A patch that mixes exposed aromatic and aliphatic side chains with charged and polar groups poses an awkward problem: a binder must cover the greasy parts without burying a charge unpaired. Here the patch belonged to a bacterial rhodanese domain-containing protein, and the binder was a helical miniprotein of 94 residues. Nothing was tested at the bench; all structures and effects on binding are a model's predictions.

Target: MGYRNVYWYRDGLAGWKKAGLPTGRNVQFSHKAPPPMAPQKVWAKIQSGERILLIDIRDDLSRKKFGVIDGPTLHYPLYRLHALHFELPKNRLLVFYDIRGKQAPNACRYLLSYFFDPNNITWLEGGVEAWKNQGLQVKQPDSGPRKPLD

Starting binder: MSKLEKLYQKVNEVADGYDDFKSKEELIKFLEEIKEEGKELLDEEGLDGILKVIIQAIGDIYEYQPLTEEEREKFNKLAEEFEELAEEAEKLNQ

The predicted pose of the binder on its target:
Amino acid sequence: MGYRNVYWYRDGLAGWKKAGLPTGRNVQFSHKAPPPMAPQKVWAKIQSGERILLIDIRDDLSRKKFGVIDGPTLHYPLYRLHALHFELPKNRLLVFYDIRGKQAPNACRYLLSYFFDPNNITWLEGGVEAWKNQGLQVKQPDSGPRKPLD
Amino acid sequence: MSKLEKLYQKVNEVADGYDDFKSKEELIKFLEEIKEEGKELLDEEGLDGILKVIIQAIGDIYEYQPLTEEEREKFNKLAEEFEELAEEAEKLNQ
């Protein structure tokens, strides 16, 4: 019972040891990350009223410091995703985002191992930094709990 | 803010910003600090998730950063140490 999350994160510690690094291990994901989506395209989808969800995987300090994308945003810190992925809908486009786009691809790969449709998963190219550099709006995070999905 | 959440913030400084460290030596020193803090949190629920994030970040550093042979050895040693910590955390949280 206790390690189901480790195995469900497919490239966790066990996969790391088997894959090896230069000391005989390699890190390999069983799925390629889906292509990213540019900030202007994400914004267009929000403005059109498409049923997308933005999934912020950052810590609270980063959210306060850089702001949260002004749109339908849910907060799922990456370190909790192995325990909370079942709350995410499989019938809506999920746009994962972080500060700079360095971690969001891995969140996508993780969700693919839980049978999410690759056509419903993407990530924000360049993260919230690119969003802001292109003049798109952010807001301060609410202090409330993460909201469940409908 | 919990100690676990503070540790996650430090992990994210590495995962998002390893390019921004003044040197690989300073990055390695910061990773050592994260490791020592993680040892204090072995019985905390959620540490395993944080360890997965930092292990992946080390993999990203290894894949995307130019490293000397000495630096590669140090990052490999750190990866092994974080893996051992994750195994210990798994045992304590079963």
């Amino acid at each position: 019972m206790g390690y189901r999350n480790v195995y469900w994160y497919r490239d966790g510690l066990a996969g790391w040891k088997k894959a090896g690094l230069p000391t005989g291990r390699n890190v390999q994901f069983s799925h390629k990350a889906p292509p990213p989506m540019a900030p202007q395209k994400v914004w267009a989808k929000i403005q059109s009223g498409e049923r997308i969800l933005l999934i912020d995987i950052r810590d609270d300090l980063s959210r306060k410091k850089f702001g949260v994308i002004d749109g339908p945003t849910l907060h799922y810190p990456l370190y909790r995703l192995h325990a909370l992925h079942f709350e995410l809908p499989k019938n809506r486009l999920l746009v994962f985002y972080d500060i700079r786009g360095k971690q969001a691809p891995n969140a996508c790969r993780y969700l693919l191992s839980y049978f999410f449709d690759p056509n419903n998963i993407t990530w924000l190219e360049g993260g919230v930094e690119a969003w802001k550099n292109q003049g798109l709006q952010v807001k301060q995070p609410d202090s409330g709990p993460r909201k469940p999905l409908d | 803010m919990s100690k676990l959440e503070k540790l996650y913030q430090k992990v994210n400084e590495v995962a998002d910003g390893y390019d921004d460290f003044k040197s690989k030596e300073e990055l390695i020193k910061f990773l050592e600090e994260i490791k020592e803090e993680g040892k204090e949190l072995l019985d905390e629920e959620g540490l395993d998730g944080i360890l997965k994030v930092i292990i992946q970040a080390i993999g990203d550093i290894y894949e995307y950063q130019p490293l000397t042979e000495e630096e590669r050895e140090k990052f490999n040693k750190l990866a092994e140490e974080f893996e051992e910590l994750a195994e210990e955390a798994e045992k304590l949280n079963q």

Each variant was made from, and compared with, the working design, the best one up to that point.

## Variant 1

Y18I, I50D and E87K together were predicted to diminish binding greatly, and no reliable pose emerged. Binder Y18 had rested on target K102, I50 had touched target Y79, and E87 had paired with target K17. Putting a carboxylate against a ring or reversing a paired charge could each have been costly.

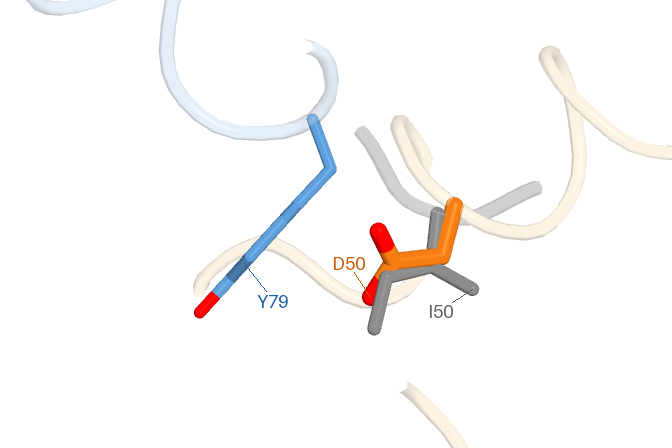
I50D overlaid near target Y79, with the old side chain gray, the new one orange and target residues blue. Dashes in these pictures mark polar contacts in a single prediction; a bond that most other predictions lack is treated as absent in the text.

## Variant 2

L4I made the binder more likely to bind, by the model, and became the working design. In helix 1, leucine had only grazed target Y79, whereas isoleucine packed against it. The pose also shifted, bringing binder D48 into a hydrogen bond with target H82, so the benefit may not have been purely local.

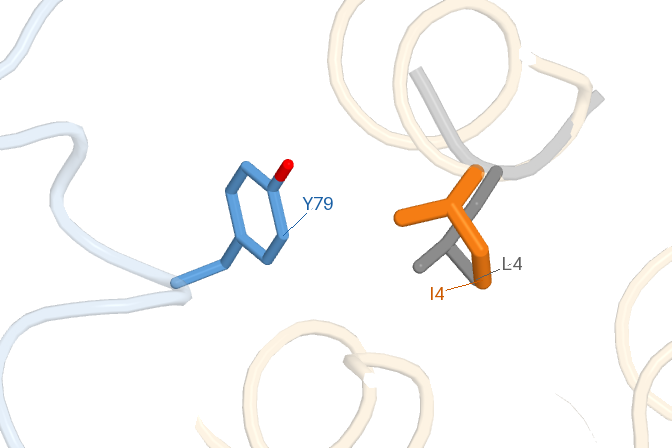
L4I and target Y79, with the binders overlaid.

## Variant 3

With E45L and K52E, predicted binding fell sharply. Binder E45, in a loop, had lacked a steady partner, while K52 in helix 3 had lain against target N5 and H82. The charge reversal was a plausible culprit, but no trustworthy pose remained to show it.

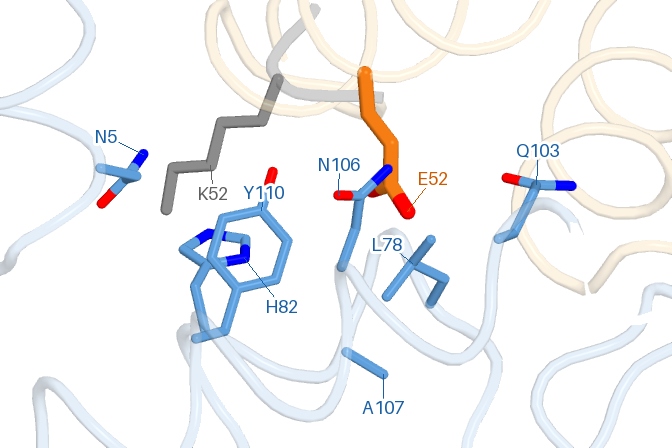
K52E overlaid near target N5, L78 and H82.

## Variant 4

E5R plus I50F left the binder far less likely to bind, by the model, and without a confident placement. Binder E5 had sat near the like charge of target D60, so arginine looked sensible on paper. Any benefit may have been swamped by phenylalanine's bulk where I50 had met target Y79.

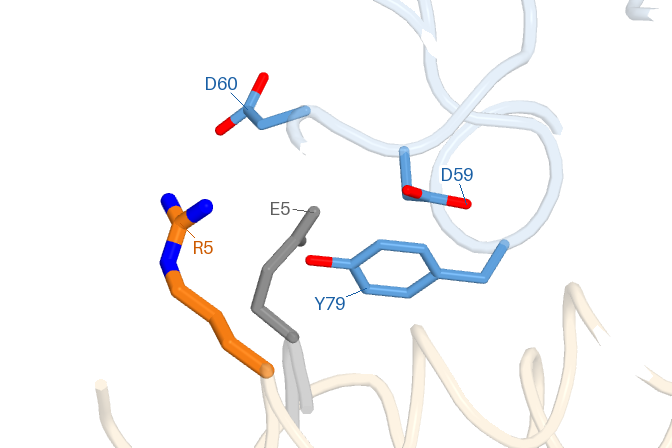
E5R overlaid near target D59, D60 and Y79.

## Variant 5

G46E and Q56M, both in helix 3, were predicted to boost binding and were carried forward. Binder E46 reached target Y79, which glycine had hardly touched. M56 kept glutamine's contact with target N106 and added W16, L21 and L78, hydrophobic neighbors suited to a flexible, nonpolar side chain. The pose moved and binder I4 left target Y79; neither mutation could be credited alone.

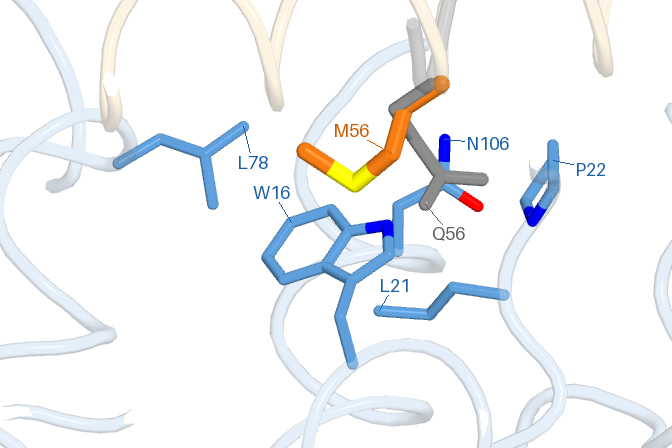
Q56M among target W16, L21, L78 and N106, with the binders overlaid.

## Variant 6

Combining D19V, E46T and M56Y greatly diminished predicted binding. Valine could not reproduce binder D19's salt bridge with target K102, threonine shortened the side chain meeting target Y79, and tyrosine replaced pliable M56 with a rigid ring. With no dependable pose, their effects could not be separated.

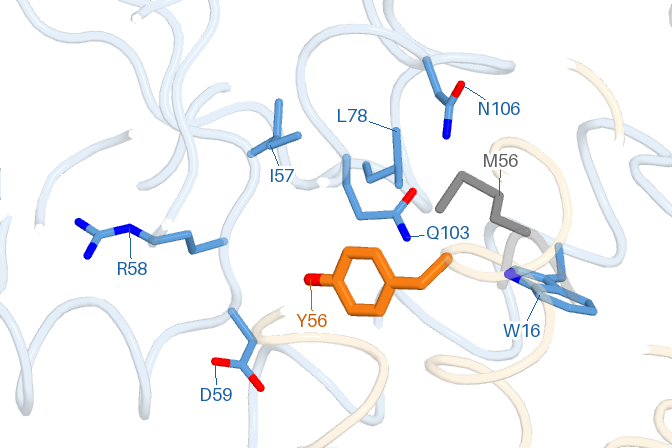
M56Y with target W16, L78, Q103 and N106.

## Variant 7

E46H with I50E was much less likely to bind, by the model. Both positions still touched target Y79, and H46 added target R80, but binder Q9 lost its hydrogen bond to target D59. Charge in place of hydrophobic I50 may have been the problem: touching a ring does not repay the cost of shedding water.

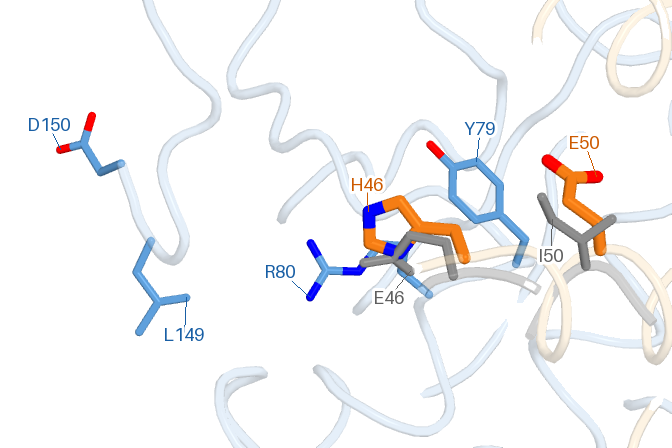
E46H and I50E beside target Y79 and R80.

## Variant 8

G49L alone was enough for a large predicted loss of binding, with no convincing pose. Binder G49 had only brushed target Y79 and H82. Its lack of a side chain probably let helix 3 approach closely, leaving no room for leucine.

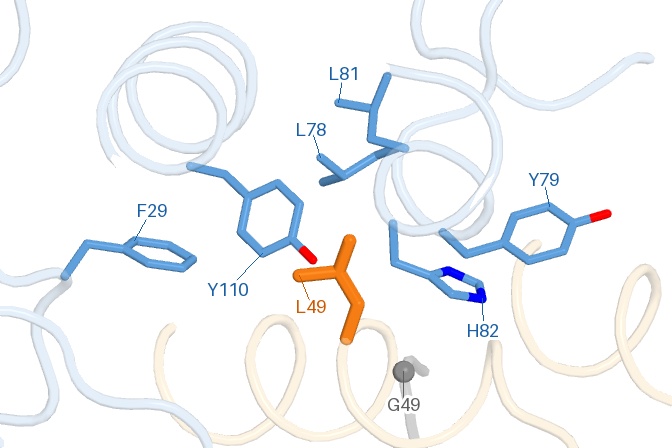
G49L with target L78, Y79 and H82.

## Variant 9

Y8L, Y62L and E83M left predicted binding about level and were not kept. The leucines still met target Y79 and V27, respectively, but gave up D59 and Q28. Binder M83 traded a hydrogen bond to the backbone of target G24 for packing on L13 and T23. Gains and losses may have canceled.

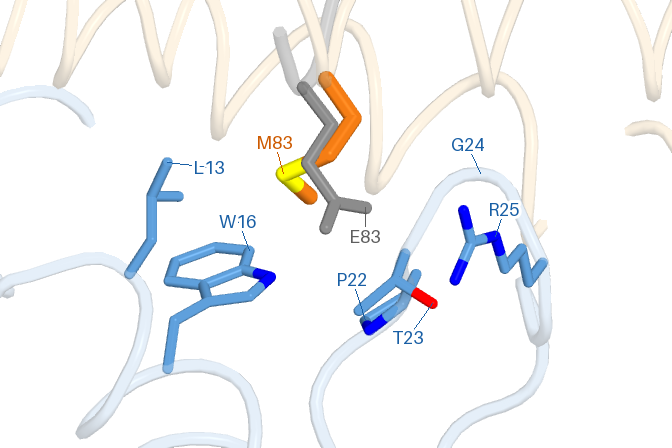
E83M with target L13, T23 and G24.

## Variant 10

The model judged I50E, M56F and A86L far less likely to bind and could not settle on a pose. Binder A86 had scarcely reached target L13. The other mutations again put a charge where I50 had met target Y79 and a ring in methionine's place, making both suspects.

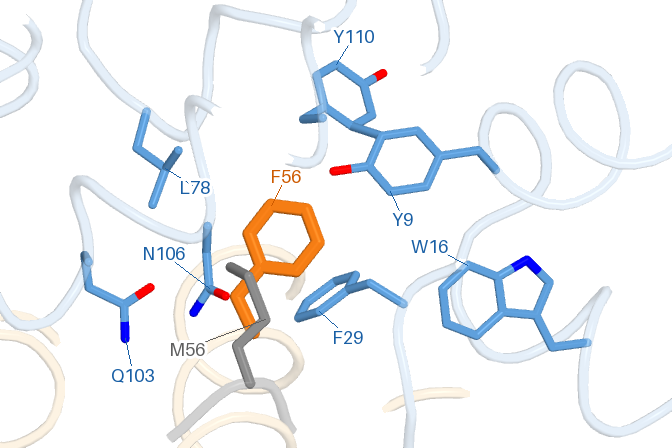
M56F with target W16, F29, L78 and N106.

## Variant 11

K52L made no real difference to predicted binding and was set aside. Leucine lay against target W16 and H82 just as lysine had, suggesting that this contact relied on lysine's hydrocarbon stem more than its positive charge.

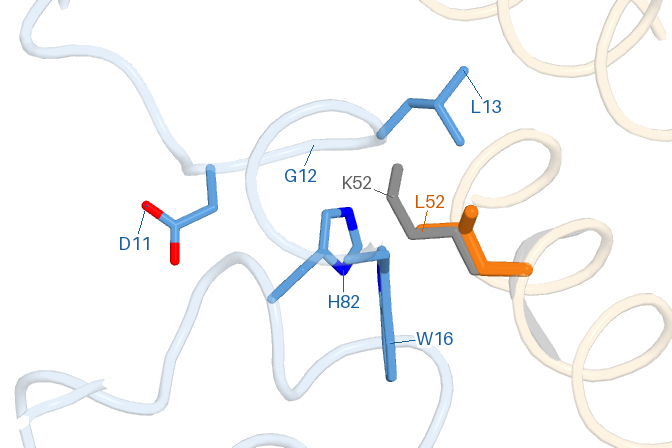
K52L beside target W16 and H82.

## Variant 12

K52R and E63M were predicted to diminish binding severely. Binder R52 kept target H82 but lost W16, while M63 settled on target F29. The pose shifted, breaking the salt bridge between binder D48 and target R10 and forming one between binder D60 and target R109. These exchanges did not clearly explain so large a drop.

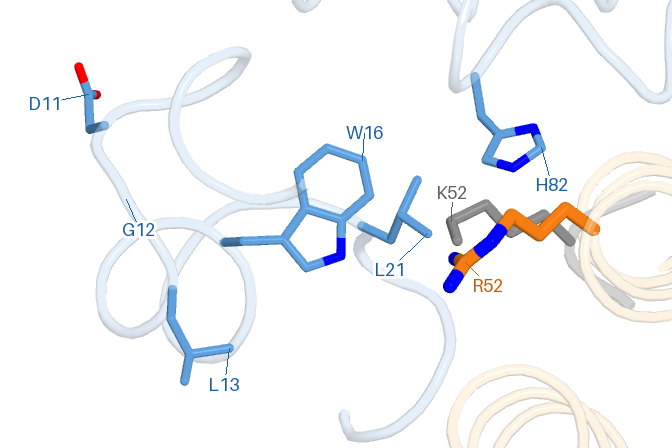
K52R with target W16 and H82.

## Variant 13

With N76M and N93E in helix 4, the binder was about as likely to bind as before, by the model, so the working design stood. Position 76 moved from target V27 to R25, and E93 formed a salt bridge with target R10. Exposed ion pairs often add little, because water competes for both charges.

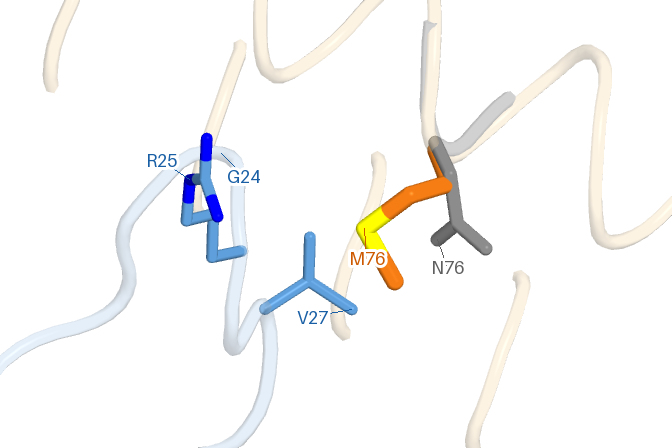
N76M near target R25 and V27.

## Variant 14

E45N and I55V neither boosted nor diminished predicted binding appreciably, and were dropped. Binder position 45 lost its backbone hydrogen bond to target R10, while valine touched target P22 as isoleucine had. That bond and the extra carbon both seemed dispensable.

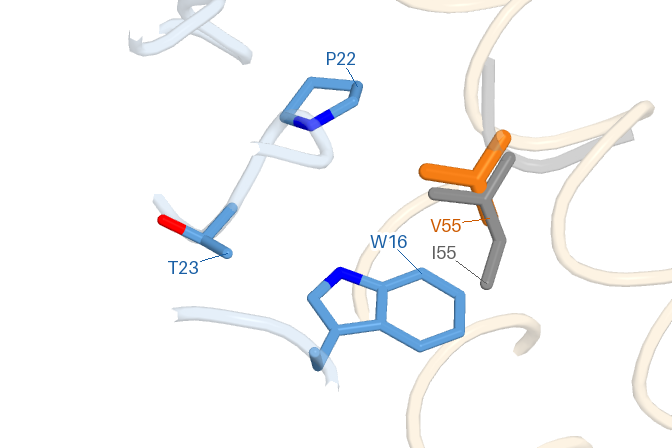
I55V with target W16 and P22.

## Variant 15

D16Y paired with M56W was less likely to bind, by the model. Binder Y16 removed a like-charge pairing with target D98 and packed broadly, but lost hydrogen bonds to target R100 and Q103. W56 kept methionine's partners and added target P22 and Y110. The wider contact may not have made up for the lost polar bonds.

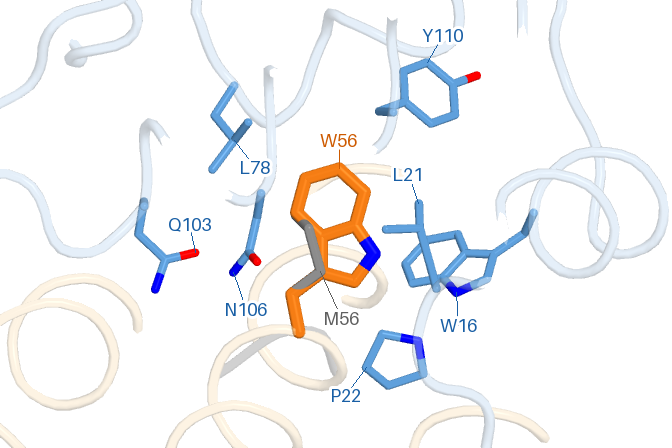
M56W among target W16, L21, P22, L78, N106 and Y110.

## Variant 16

D48E, E83K and E90K boosted predicted binding and were adopted. Binder position 48 gave up its salt bridge with target R10, barely reaching H82, and position 90 left target G12. K83 hydrogen-bonded to target Q28 instead of the G24 backbone. In the shifted pose, binder M56 gained target F29 and Y110, so the benefit may have come from reseating the binder as a whole.

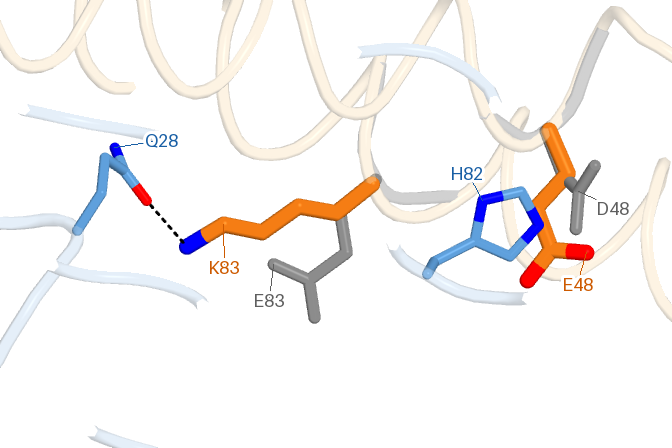
E83K and D48E with target Q28 and H82, with the binders overlaid.

## The resulting design

The best design carried L4I, G46E, D48E, Q56M, E83K and E90K. By the model, it was far more likely to bind than the start, and its interface was predicted with confidence.

Final binder: MSKIEKLYQKVNEVADGYDDFKSKEELIKFLEEIKEEGKELLDEEELEGILKVIIMAIGDIYEYQPLTEEEREKFNKLAEEFKELAEEAKKLNQ

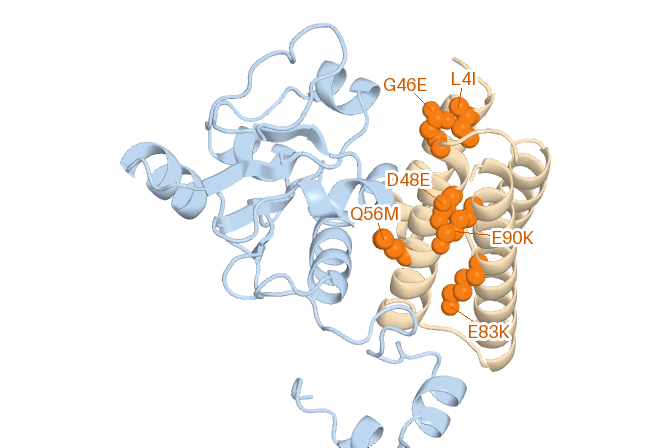
The whole final complex, target pale blue and binder pale orange, with side chains that differ from the start as orange spheres.

## What the target wants

The predictions favored a close, largely nonpolar fit around target L78 and Y79, supplied by binder Y8, E46, I50 and V53, with glycine at 49. They favored flexible methionine at binder position 56, against target F29, L78, N106 and Y110. At binder position 52, lysine or leucine served against target H82.

Polar contacts framed this core in the final model. Binder Q9 bonded to target D59, N12 and D16 to target Q103, and K83 to target Q28, while binder D19 and E63 paired with target K102 and R109. Binder Y62, E63, L67 and R72 hydrogen-bonded along the target loop from G20 to N26. None of these was tested singly.

The clearest thing to avoid was bulk at binder position 49. The predictions also disfavored acidic or aromatic residues at 50, aromatics at 56, and glutamate or arginine at 52, although those mutations always came with others.